The target is an NTP pyrophosphohydrolase from Streptococcus sanguinis, of a group that includes oxidative damage repair enzymes.

Target sequence: MTVKLISHTLIEKEGKYLLIKRSKIKRGLPNVYPSYWDIPGGSVEENELPREAALREAMEEVNQKILIDKIIHEDSQFDASKDTVFTRLVYAGRITEQRDIILVP

Starting 73-residue minibinder: MFEFVDFSGGLPVLFRFLYYQRNVRSMSPEERERYRRRLVEMIRRMARENPELAEFARMLLRILEEIDEELRR

Folding the sequences together gives this model.
Amino acid sequence: MTVKLISHTLIEKEGKYLLIKRSKIKRGLPNVYPSYWDIPGGSVEENELPREAALREAMEEVNQKILIDKIIHEDSQFDASKDTVFTRLVYAGRITEQRDIILVP
Amino acid sequence: MFEFVDFSGGLPVLFRFLYYQRNVRSMSPEERERYRRRLVEMIRRMARENPELAEFARMLLRILEEIDEELRR
């Protein structure tokens, strides 16, 4: 059994929070949940800290540079098909500079 | 598609909704019905108590309907 971490950021701008609809193929792989609403985030990679993954995913997925505060939510699920526990860490974060929101294909 | 949504008072509802969306296909039909009923109750209560979240509540309810359609075919 494996445990994998997923980092998300609930990104705030002007009192509102960013949601995205996932329907994209990331790096040539199909999206596991192809038509659903989510908050930006993704798997913590090898040699990467969860906070680093949150920052990277914000830039990769939505073209945003953010500051991260604290963890505001955690949940975990066992995926029997992958023999893996996925633990999701959701950070509170905010946009630090004006950039267009760009959803990366 | 993306949206900036005012739901700061609705974070518990948001996280419960995301959990449901992510896990609904692995729930038994009975568990799914029970979870969905409670979630709808939470969404509607949120909207009643926080009129500024009414649009967010409507969005979540609409997505739940879409999930129901997907589960049928």
């Amino acid at each position: 059994m494996t445990v994998k971490l997923i980092s998300h950021t609930l990104i705030e701008k002007e009192g509102k929070y960013l949601l995205i609809k996932r329907s994209k193929i990331k790096r040539g792989l199909p999206n596991v949940y192809p038509s659903y609403w989510d908050i930006p985030g993704g798997s913590v990679e090898e040699n990467e800290l969860p906070r680093e993954a949150a920052l990277r995913e914000a830039m990769e997925e939505v073209n945003q540079k953010i500051l991260i505060d604290k963890i505001i939510h955690e949940d975990s699920q066992f995926d029997a098909s992958k023999d893996t526990v996925f633990t999701r860490l959701v950070y509170a974060g905010r946009i630090t500079e004006q950039r267009d929101i760009i959803l990366v294909p | 598609m993306f949206e900036f949504v005012d739901f700061s008072g609705g974070l518990p509802v948001l996280f419960r909704f995301l959990y449901y969306q992510r896990n609904v296909r692995s729930m038994s039909p009975e568990e799914r019905e029970r979870y969905r009923r409670r979630l709808v109750e939470m969404i509607r209560r949120m909207a009643r108590e926080n009129p500024e979240l009414a649009e967010f509540a409507r969005m979540l309810l609409r997505i739940l309907e879409e999930i129901d359609e997907e589960l049928r075919r």

Every structure and every effect on binding described here is computed, and none comes from a laboratory experiment.

The first mutant puts leucine in place of Glu3, glutamate in place of Val5 and glutamate in place of Asp68. In the starting binder, Glu3 and Val5 make backbone hydrogen bonds to the target's Leu19 and Tyr17, while Asp68 has no steady partner. These edits are expected to lower affinity. Both bonds disappear, as does the one from the binder's Met1 to target Lys21, suggesting that the binder's first strand has slipped. The starting design remains the template, the best design so far, from which each mutant is made and against which it is judged.

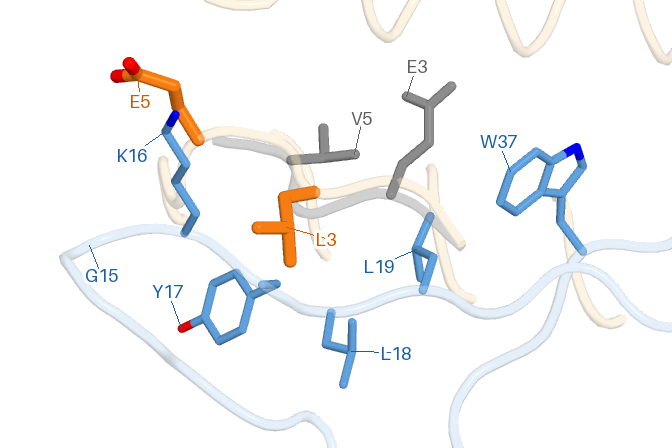
Leucine in place of Glu3 and glutamate in place of Val5 near target Tyr17, Leu19 and Trp37, with old side chains gray, new ones orange and target residues blue. In every panel, a dashed line is a polar contact in that particular model; the text goes by what most predictions agree on, which may be fewer bonds.

Next comes isoleucine in place of Phe15, a residue in the binder's first helix that rests on the target's His73 and Val90. The calculations indicate that this disfavors the complex. Isoleucine reaches only His73, and the binder also loses its Leu11 contact with target Leu10 and its Arg22 salt bridge to target Asp75. The larger ring probably helps seat the helix.

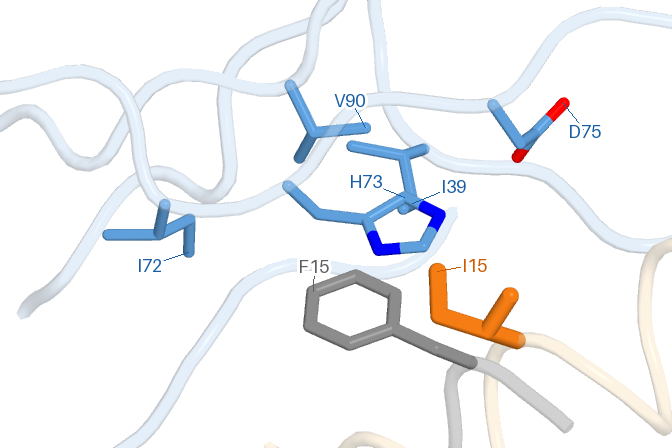
Isoleucine in place of Phe15, with target His73, Asp75 and Val90.

One turn along is arginine in place of Tyr19, which only grazes the target's Gln77. Predicted binding is enhanced, and this mutant becomes the template. Arginine lies against target Asp75 and Gln77 and forms a salt bridge with the aspartate. The charge pairing may help, though so might removing a poorly used ring.

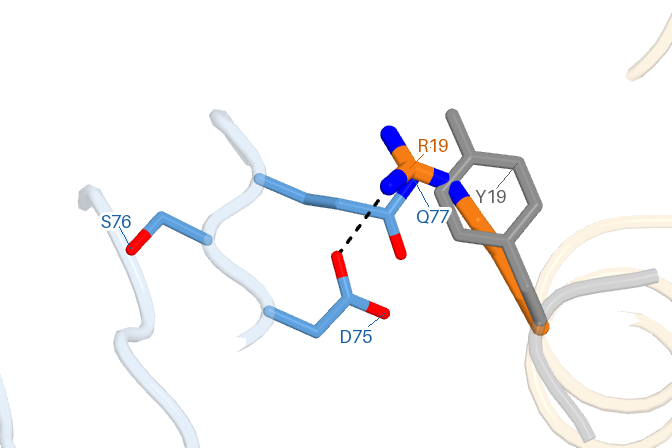
Arginine in place of Tyr19, with target Asp75, Ser76 and Gln77.

Introducing glutamine in place of that Arg19, the new partner of target Asp75 and Gln77, lowers the predicted affinity. Glutamine makes no lasting contact, although that alone does not establish why it fares worse. Arginine stays.

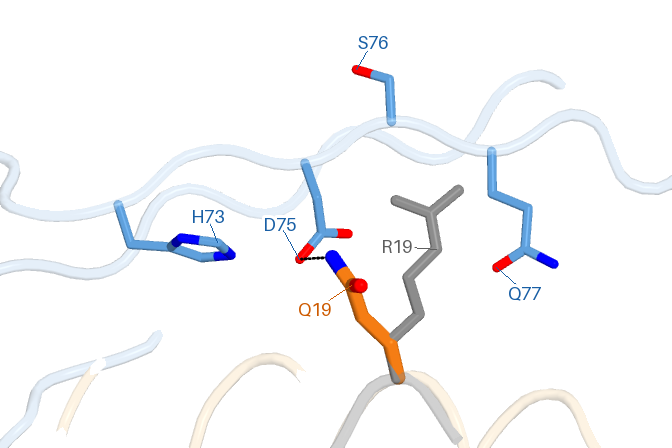
Glutamine in place of Arg19, with target Asp75 and Gln77.

Now take glutamate in place of Phe2, phenylalanine in place of Glu3 and tyrosine in place of Leu11. Phe2 sits among the target's Leu18, Ile20, Ile101 and Leu103, Glu3 lies on target Trp37, and Leu11 touches target Leu10. The predicted verdict is a loss. Tyrosine gains a hydrogen bond to target Tyr17 and position 3 keeps its contacts, but position 2 lets go of Leu103. A charge in that greasy patch is a plausible cost.

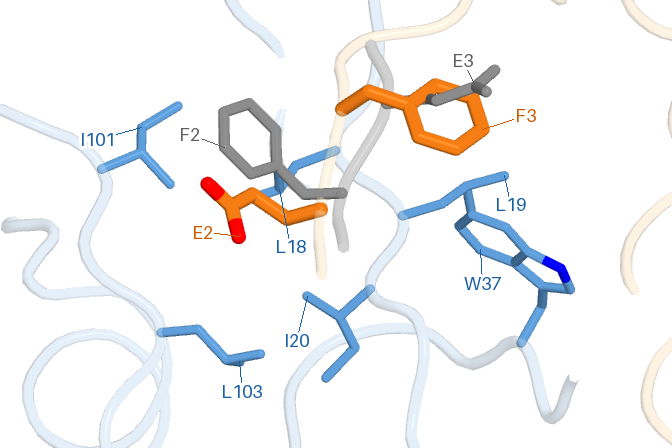
Glutamate in place of Phe2 and phenylalanine in place of Glu3, with target Leu18, Ile20, Trp37, Ile101 and Leu103.

Another mutant has phenylalanine in place of Leu11, phenylalanine in place of Arg22 and glutamate in place of Arg25. On the target, these touch Leu10, the Asp75 and Arg88 pair, and Pro34, respectively. Following the edits, modelled binding is sharply reduced. Phe11 adds target Tyr17, Phe22 meets Tyr36, Asp38 and Arg88, and Glu25 moves to Tyr33. The extra packing may not make up for the lost salt bridge from position 22 to Asp75.

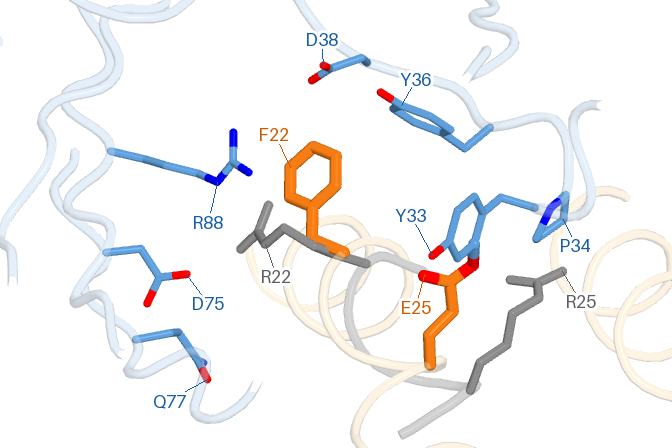
Phenylalanine in place of Arg22 and glutamate in place of Arg25, with target Tyr33, Pro34, Tyr36, Asp38, Asp75 and Arg88.

Lysine in place of Arg22, which pairs with target Asp75 while lying close to the like-charged Arg88, is expected to lower affinity. Lysine keeps the same partners, so the contacts do not explain the drop. Arginine's flat guanidinium group may simply fit better.

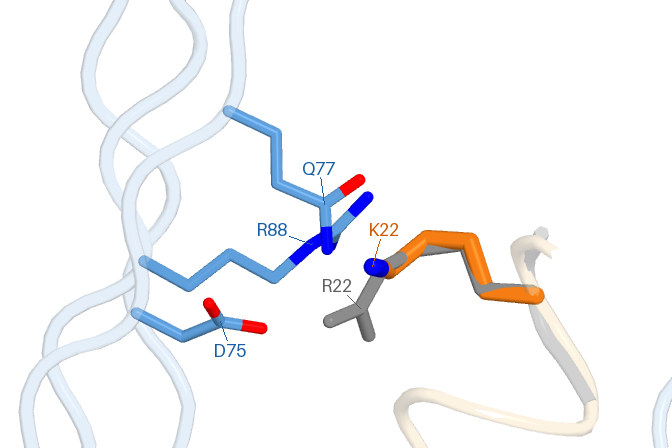
Lysine in place of Arg22, with target Asp75, Gln77 and Arg88.

The next edits are glutamate in place of Phe4, isoleucine in place of Leu11 and tyrosine in place of Phe15. Phe4 nestles among the target's Lys13, Lys16, Tyr17, Leu18 and Ile101, while the other two cover target Leu10, His73 and Val90. The calculations strongly disfavor this complex and give no reliable placement for the binder. Putting a charge in the Phe4 pocket is a reasonable suspect, but the edits cannot be separated.

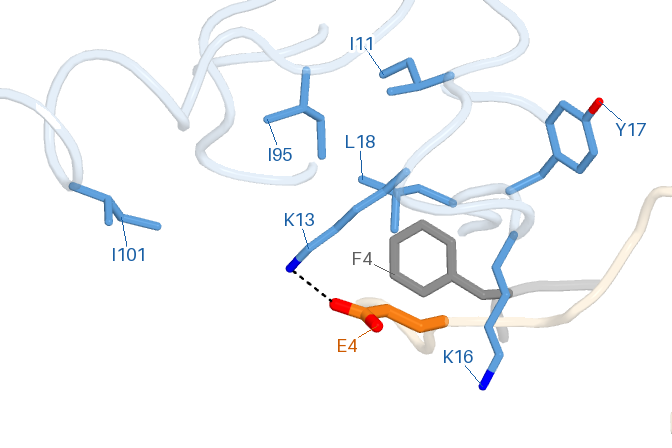
Glutamate in place of Phe4, with target Lys13, Lys16, Tyr17, Leu18 and Ile101.

Consider proline in place of Glu3, aspartate in place of Arg19 and methionine in place of Gln21. Glu3 pairs with target Leu19, Arg19 with Asp75, and Gln21 touches Tyr36 and hydrogen-bonds to the backbone of Trp37. Predicted binding is greatly diminished, and the binder's position is again uncertain. Each edit could hurt: proline has no backbone NH to donate, aspartate would repel Asp75, and methionine lacks glutamine's amide.

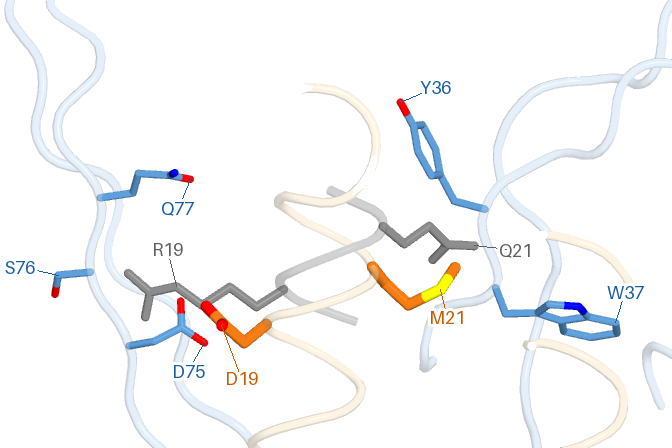
Methionine in place of Gln21 and aspartate in place of Arg19, with target Tyr36, Trp37, Asp75 and Gln77.

Introducing leucine in place of Glu3, glutamate in place of Val5 and phenylalanine in place of Arg19, the partners of target Leu19, Tyr17 and Asp75, lowers predicted affinity steeply. The binder shifts. Leu3 now bonds to target Tyr17, Glu5 and Phe19 hardly reach the target, and Met1 leaves target Lys21. The strand seems to be out of register, echoing the first mutant, which shared both strand edits.

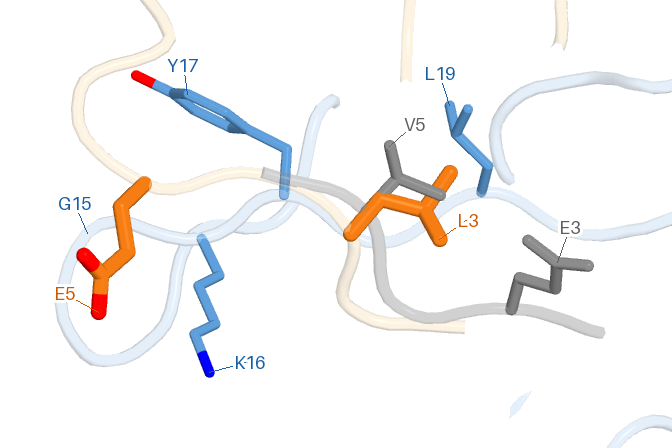
Leucine in place of Glu3 and glutamate in place of Val5 near target Tyr17 and Leu19, with the old binder overlaid on the new pose.

Next are leucine in place of Glu3, tryptophan in place of Phe4 and phenylalanine in place of Met59. Phe4 occupies the pocket by target Leu18, and Glu3 and Met59, the latter from the third helix, both touch target Trp37. The predicted verdict is a gain, and all three edits enter the template. Trp4 keeps the old contacts and adds target Ile11 and Ile95, while Leu3 and Phe59 stay on Trp37. Broader hydrophobic burial probably helps, though no edit can be credited alone. Leu3 keeps its bond to target Leu19 here, which points to Glu5 as the cause of the earlier slips.

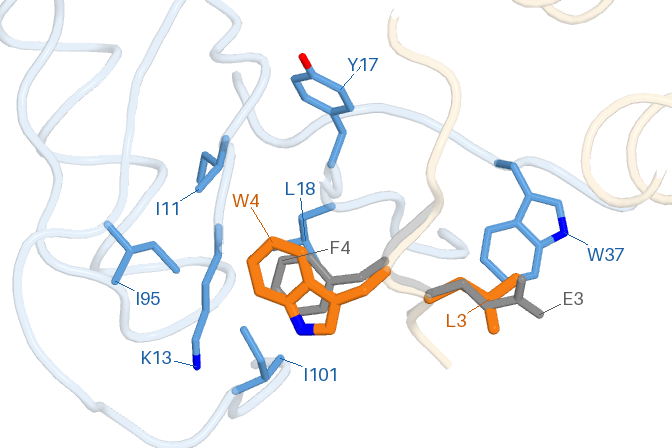
Tryptophan in place of Phe4 and leucine in place of Glu3, with target Ile11, Leu18, Trp37, Ile95 and Ile101.

Now come isoleucine in place of Phe7, tyrosine in place of Arg25 and arginine in place of Ser26. Phe7, in a loop, touches the target's Leu10, Tyr17 and Leu19, and the other two have no steady partner in this template. Following these edits, modelled binding is enhanced, and all are carried forward. Ile7 retains only Tyr17 and Tyr25 stays free, but Arg26 forms a salt bridge with target Asp79. That bridge is a possible source of the gain.

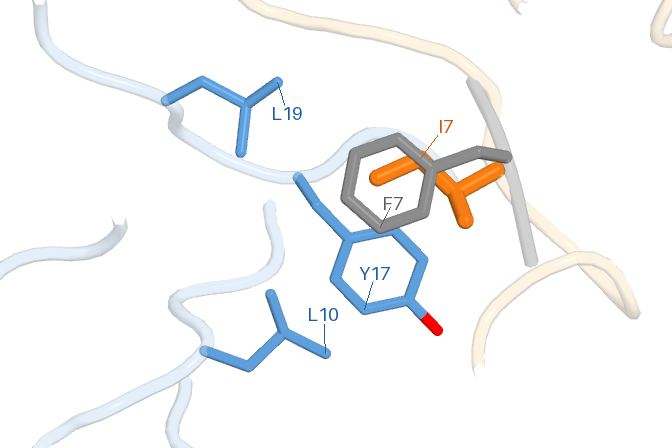
Isoleucine in place of Phe7, with target Leu10, Tyr17 and Leu19.

Phenylalanine in place of Tyr25, which has no regular contact, is expected to leave affinity about the same. The new ring settles on target Pro34, apparently too peripheral a contact to matter. The template keeps tyrosine.

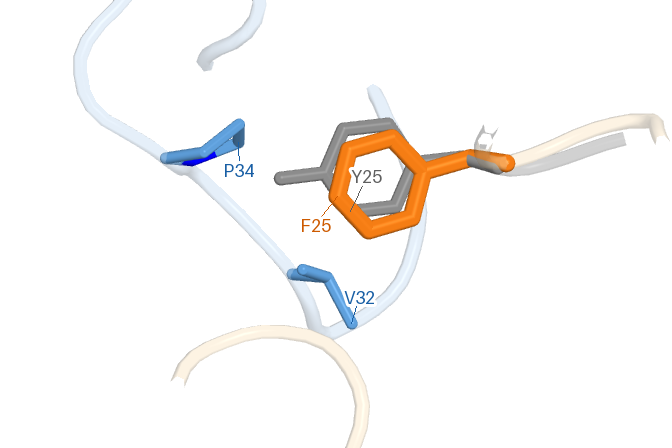
Phenylalanine in place of Tyr25, with target Val32 and Pro34.

The calculations indicate that serine in place of Glu70, which leans on target Pro34, is roughly neutral. Serine only brushes target Val32 and Pro34, while the binder's Glu66 gains a hydrogen bond to target Ser35. This edge seems tolerant, and the template is unchanged.

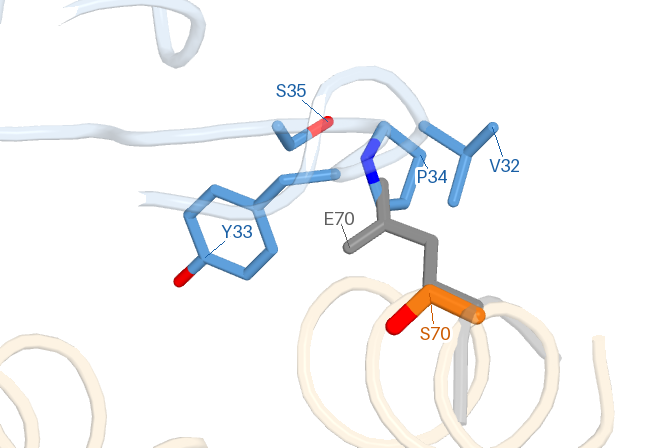
Serine in place of Glu70, with target Val32, Pro34 and Ser35.

The following mutant has glutamate in place of Phe2, aspartate in place of Leu14 and phenylalanine in place of Tyr25. Phe2 fills its hydrophobic patch, Leu14 touches target Leu19, and Tyr25 is free. Predicted binding is much diminished. Glu2 loses target Ile20, Asp14 loses contact, Phe25 skims target Asn31, and the binder's Trp4 leaves target Ile11. Since Phe25 alone is neutral, the two acids at hydrophobic sites are the likely cause.

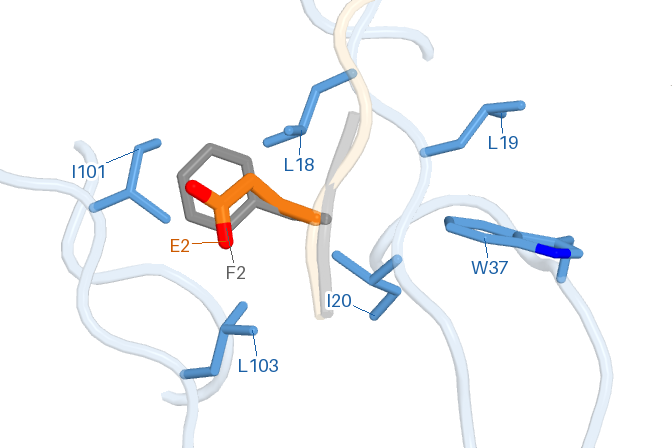
Glutamate in place of Phe2, with target Leu18, Ile20, Ile101 and Leu103.

Introducing alanine in place of Arg19, still paired with target Asp75 and touching Gln77, keeps predicted affinity about level. The salt bridge goes, and the binder's Phe15 picks up target Ile72. So this bridge looks dispensable, at least in the present template, and its loss may not be why glutamine did poorly. Arg19 is retained.

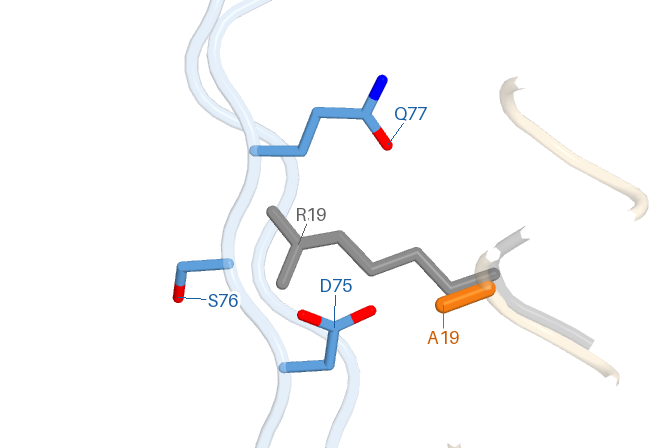
Alanine in place of Arg19, with target Asp75, Ser76 and Gln77.

Next are arginine in place of Leu3, leucine in place of Gln21 and arginine in place of Tyr25. Leu3 lies on target Trp37, Gln21 bonds to that residue's backbone, and Tyr25 has no partner. The predicted verdict is a loss. Arg3 keeps the old contacts and Arg25 reaches target Pro34, but Leu21 packs against Tyr36 and Trp37 without the hydrogen bond. The binder's Arg22 also trades target Asp75 for Asp38. Either polar change could contribute.

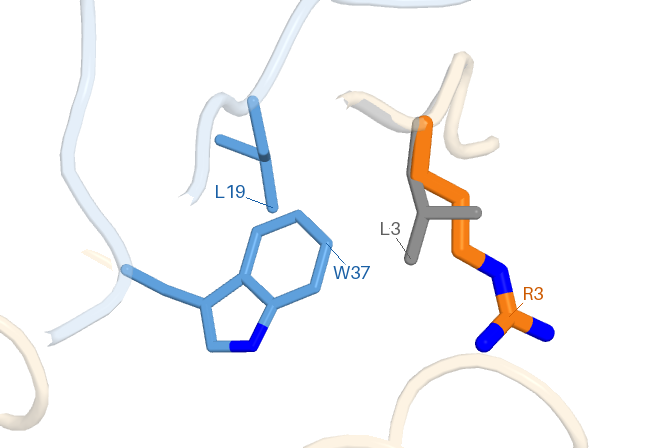
Arginine in place of Leu3, with target Leu19 and Trp37.

Another combination is proline in place of Leu3, phenylalanine in place of Trp4 and methionine in place of Gln21, which respectively pair with target Leu19, fill the pocket and bond to target Trp37. Following these edits, modelled binding is greatly reduced. Pro3 and Met21 lose their hydrogen bonds, Phe4 holds only target Lys16, Tyr17 and Leu18, and Met1 leaves target Lys21. Phenylalanine sat well in earlier templates, so proline breaking the strand pairing seems the stronger explanation.

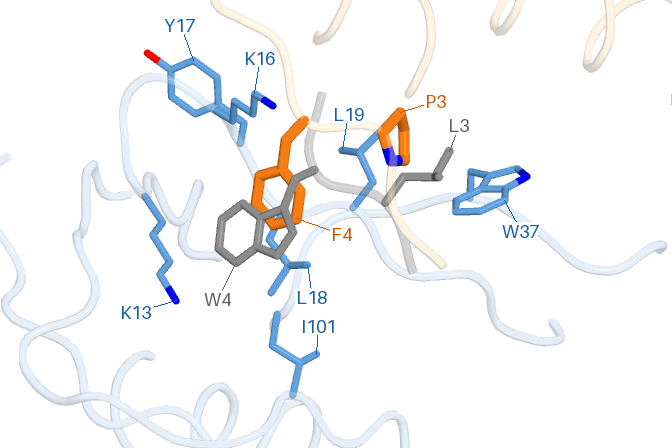
Phenylalanine in place of Trp4 and proline in place of Leu3, with target Lys16, Tyr17, Leu18, Leu19 and Trp37.

Isoleucine in place of Phe2, glutamate in place of Arg22 and methionine in place of Glu70 alter the residues facing the target's Leu18 patch, Asp75 and Pro34. Together they are expected to lower affinity considerably. Ile2 loses target Ile20 and Leu103, Glu22 pairs with target Arg88 instead of Asp75, and Met70 adds target Tyr33. The new contacts probably cannot offset an underfilled patch and an acid near Asp75.

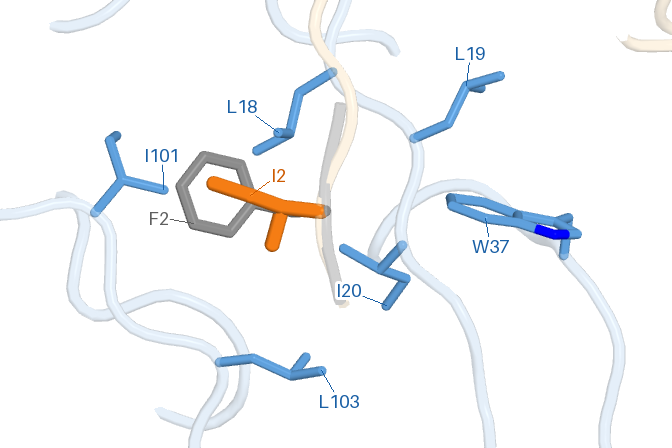
Isoleucine in place of Phe2, with target Leu18, Ile20, Ile101 and Leu103.

The best design overall carries Leu3, Trp4, Ile7, Arg19, Tyr25, Arg26 and Phe59. It is predicted to bind far better than the start, with a confidently modelled interface.

Final sequence: MFLWVDISGGLPVLFRFLRYQRNVYRMSPEERERYRRRLVEMIRRMARENPELAEFARFLLRILEEIDEELRR

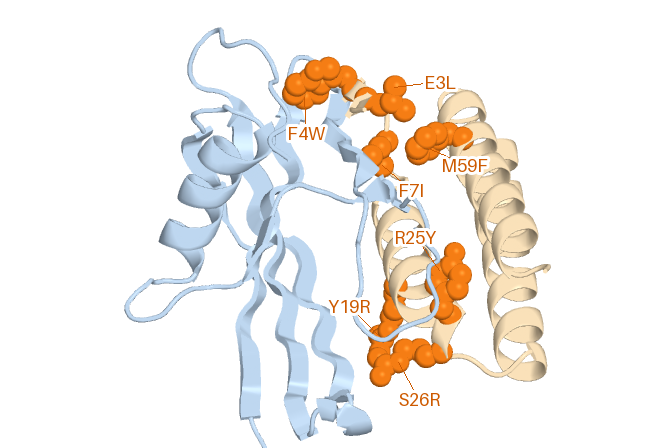
The final complex, with the target pale blue, the binder pale orange and side chains that differ from the start as orange spheres.

For this target, the predictions favor a binder strand whose positions 1, 3 and 5 pair with the backbone of target Lys21, Leu19 and Tyr17. They favor large aromatics between those positions: Phe2 by target Ile20 and Leu103, and Trp4 reaching target Ile11 and Ile95. Hydrophobic residues at binder positions 3, 59 and 63 cover target Trp37.

Along the first helix, they favor Leu14 against target Leu19, Phe15 on His73 and Val90, Gln21 bonded to the Trp37 backbone, and arginines at 22 and 26 facing Asp75 and Asp79. Position 19 accepts arginine or alanine, and positions 25 and 70 tolerate the single edits tried.

They disfavor isoleucine at 15, glutamine at 19 and lysine at 22. Proline at 3 and acids at 2, 4, 5, 14, 19 or 22 also look best avoided, although these were only tried alongside other edits.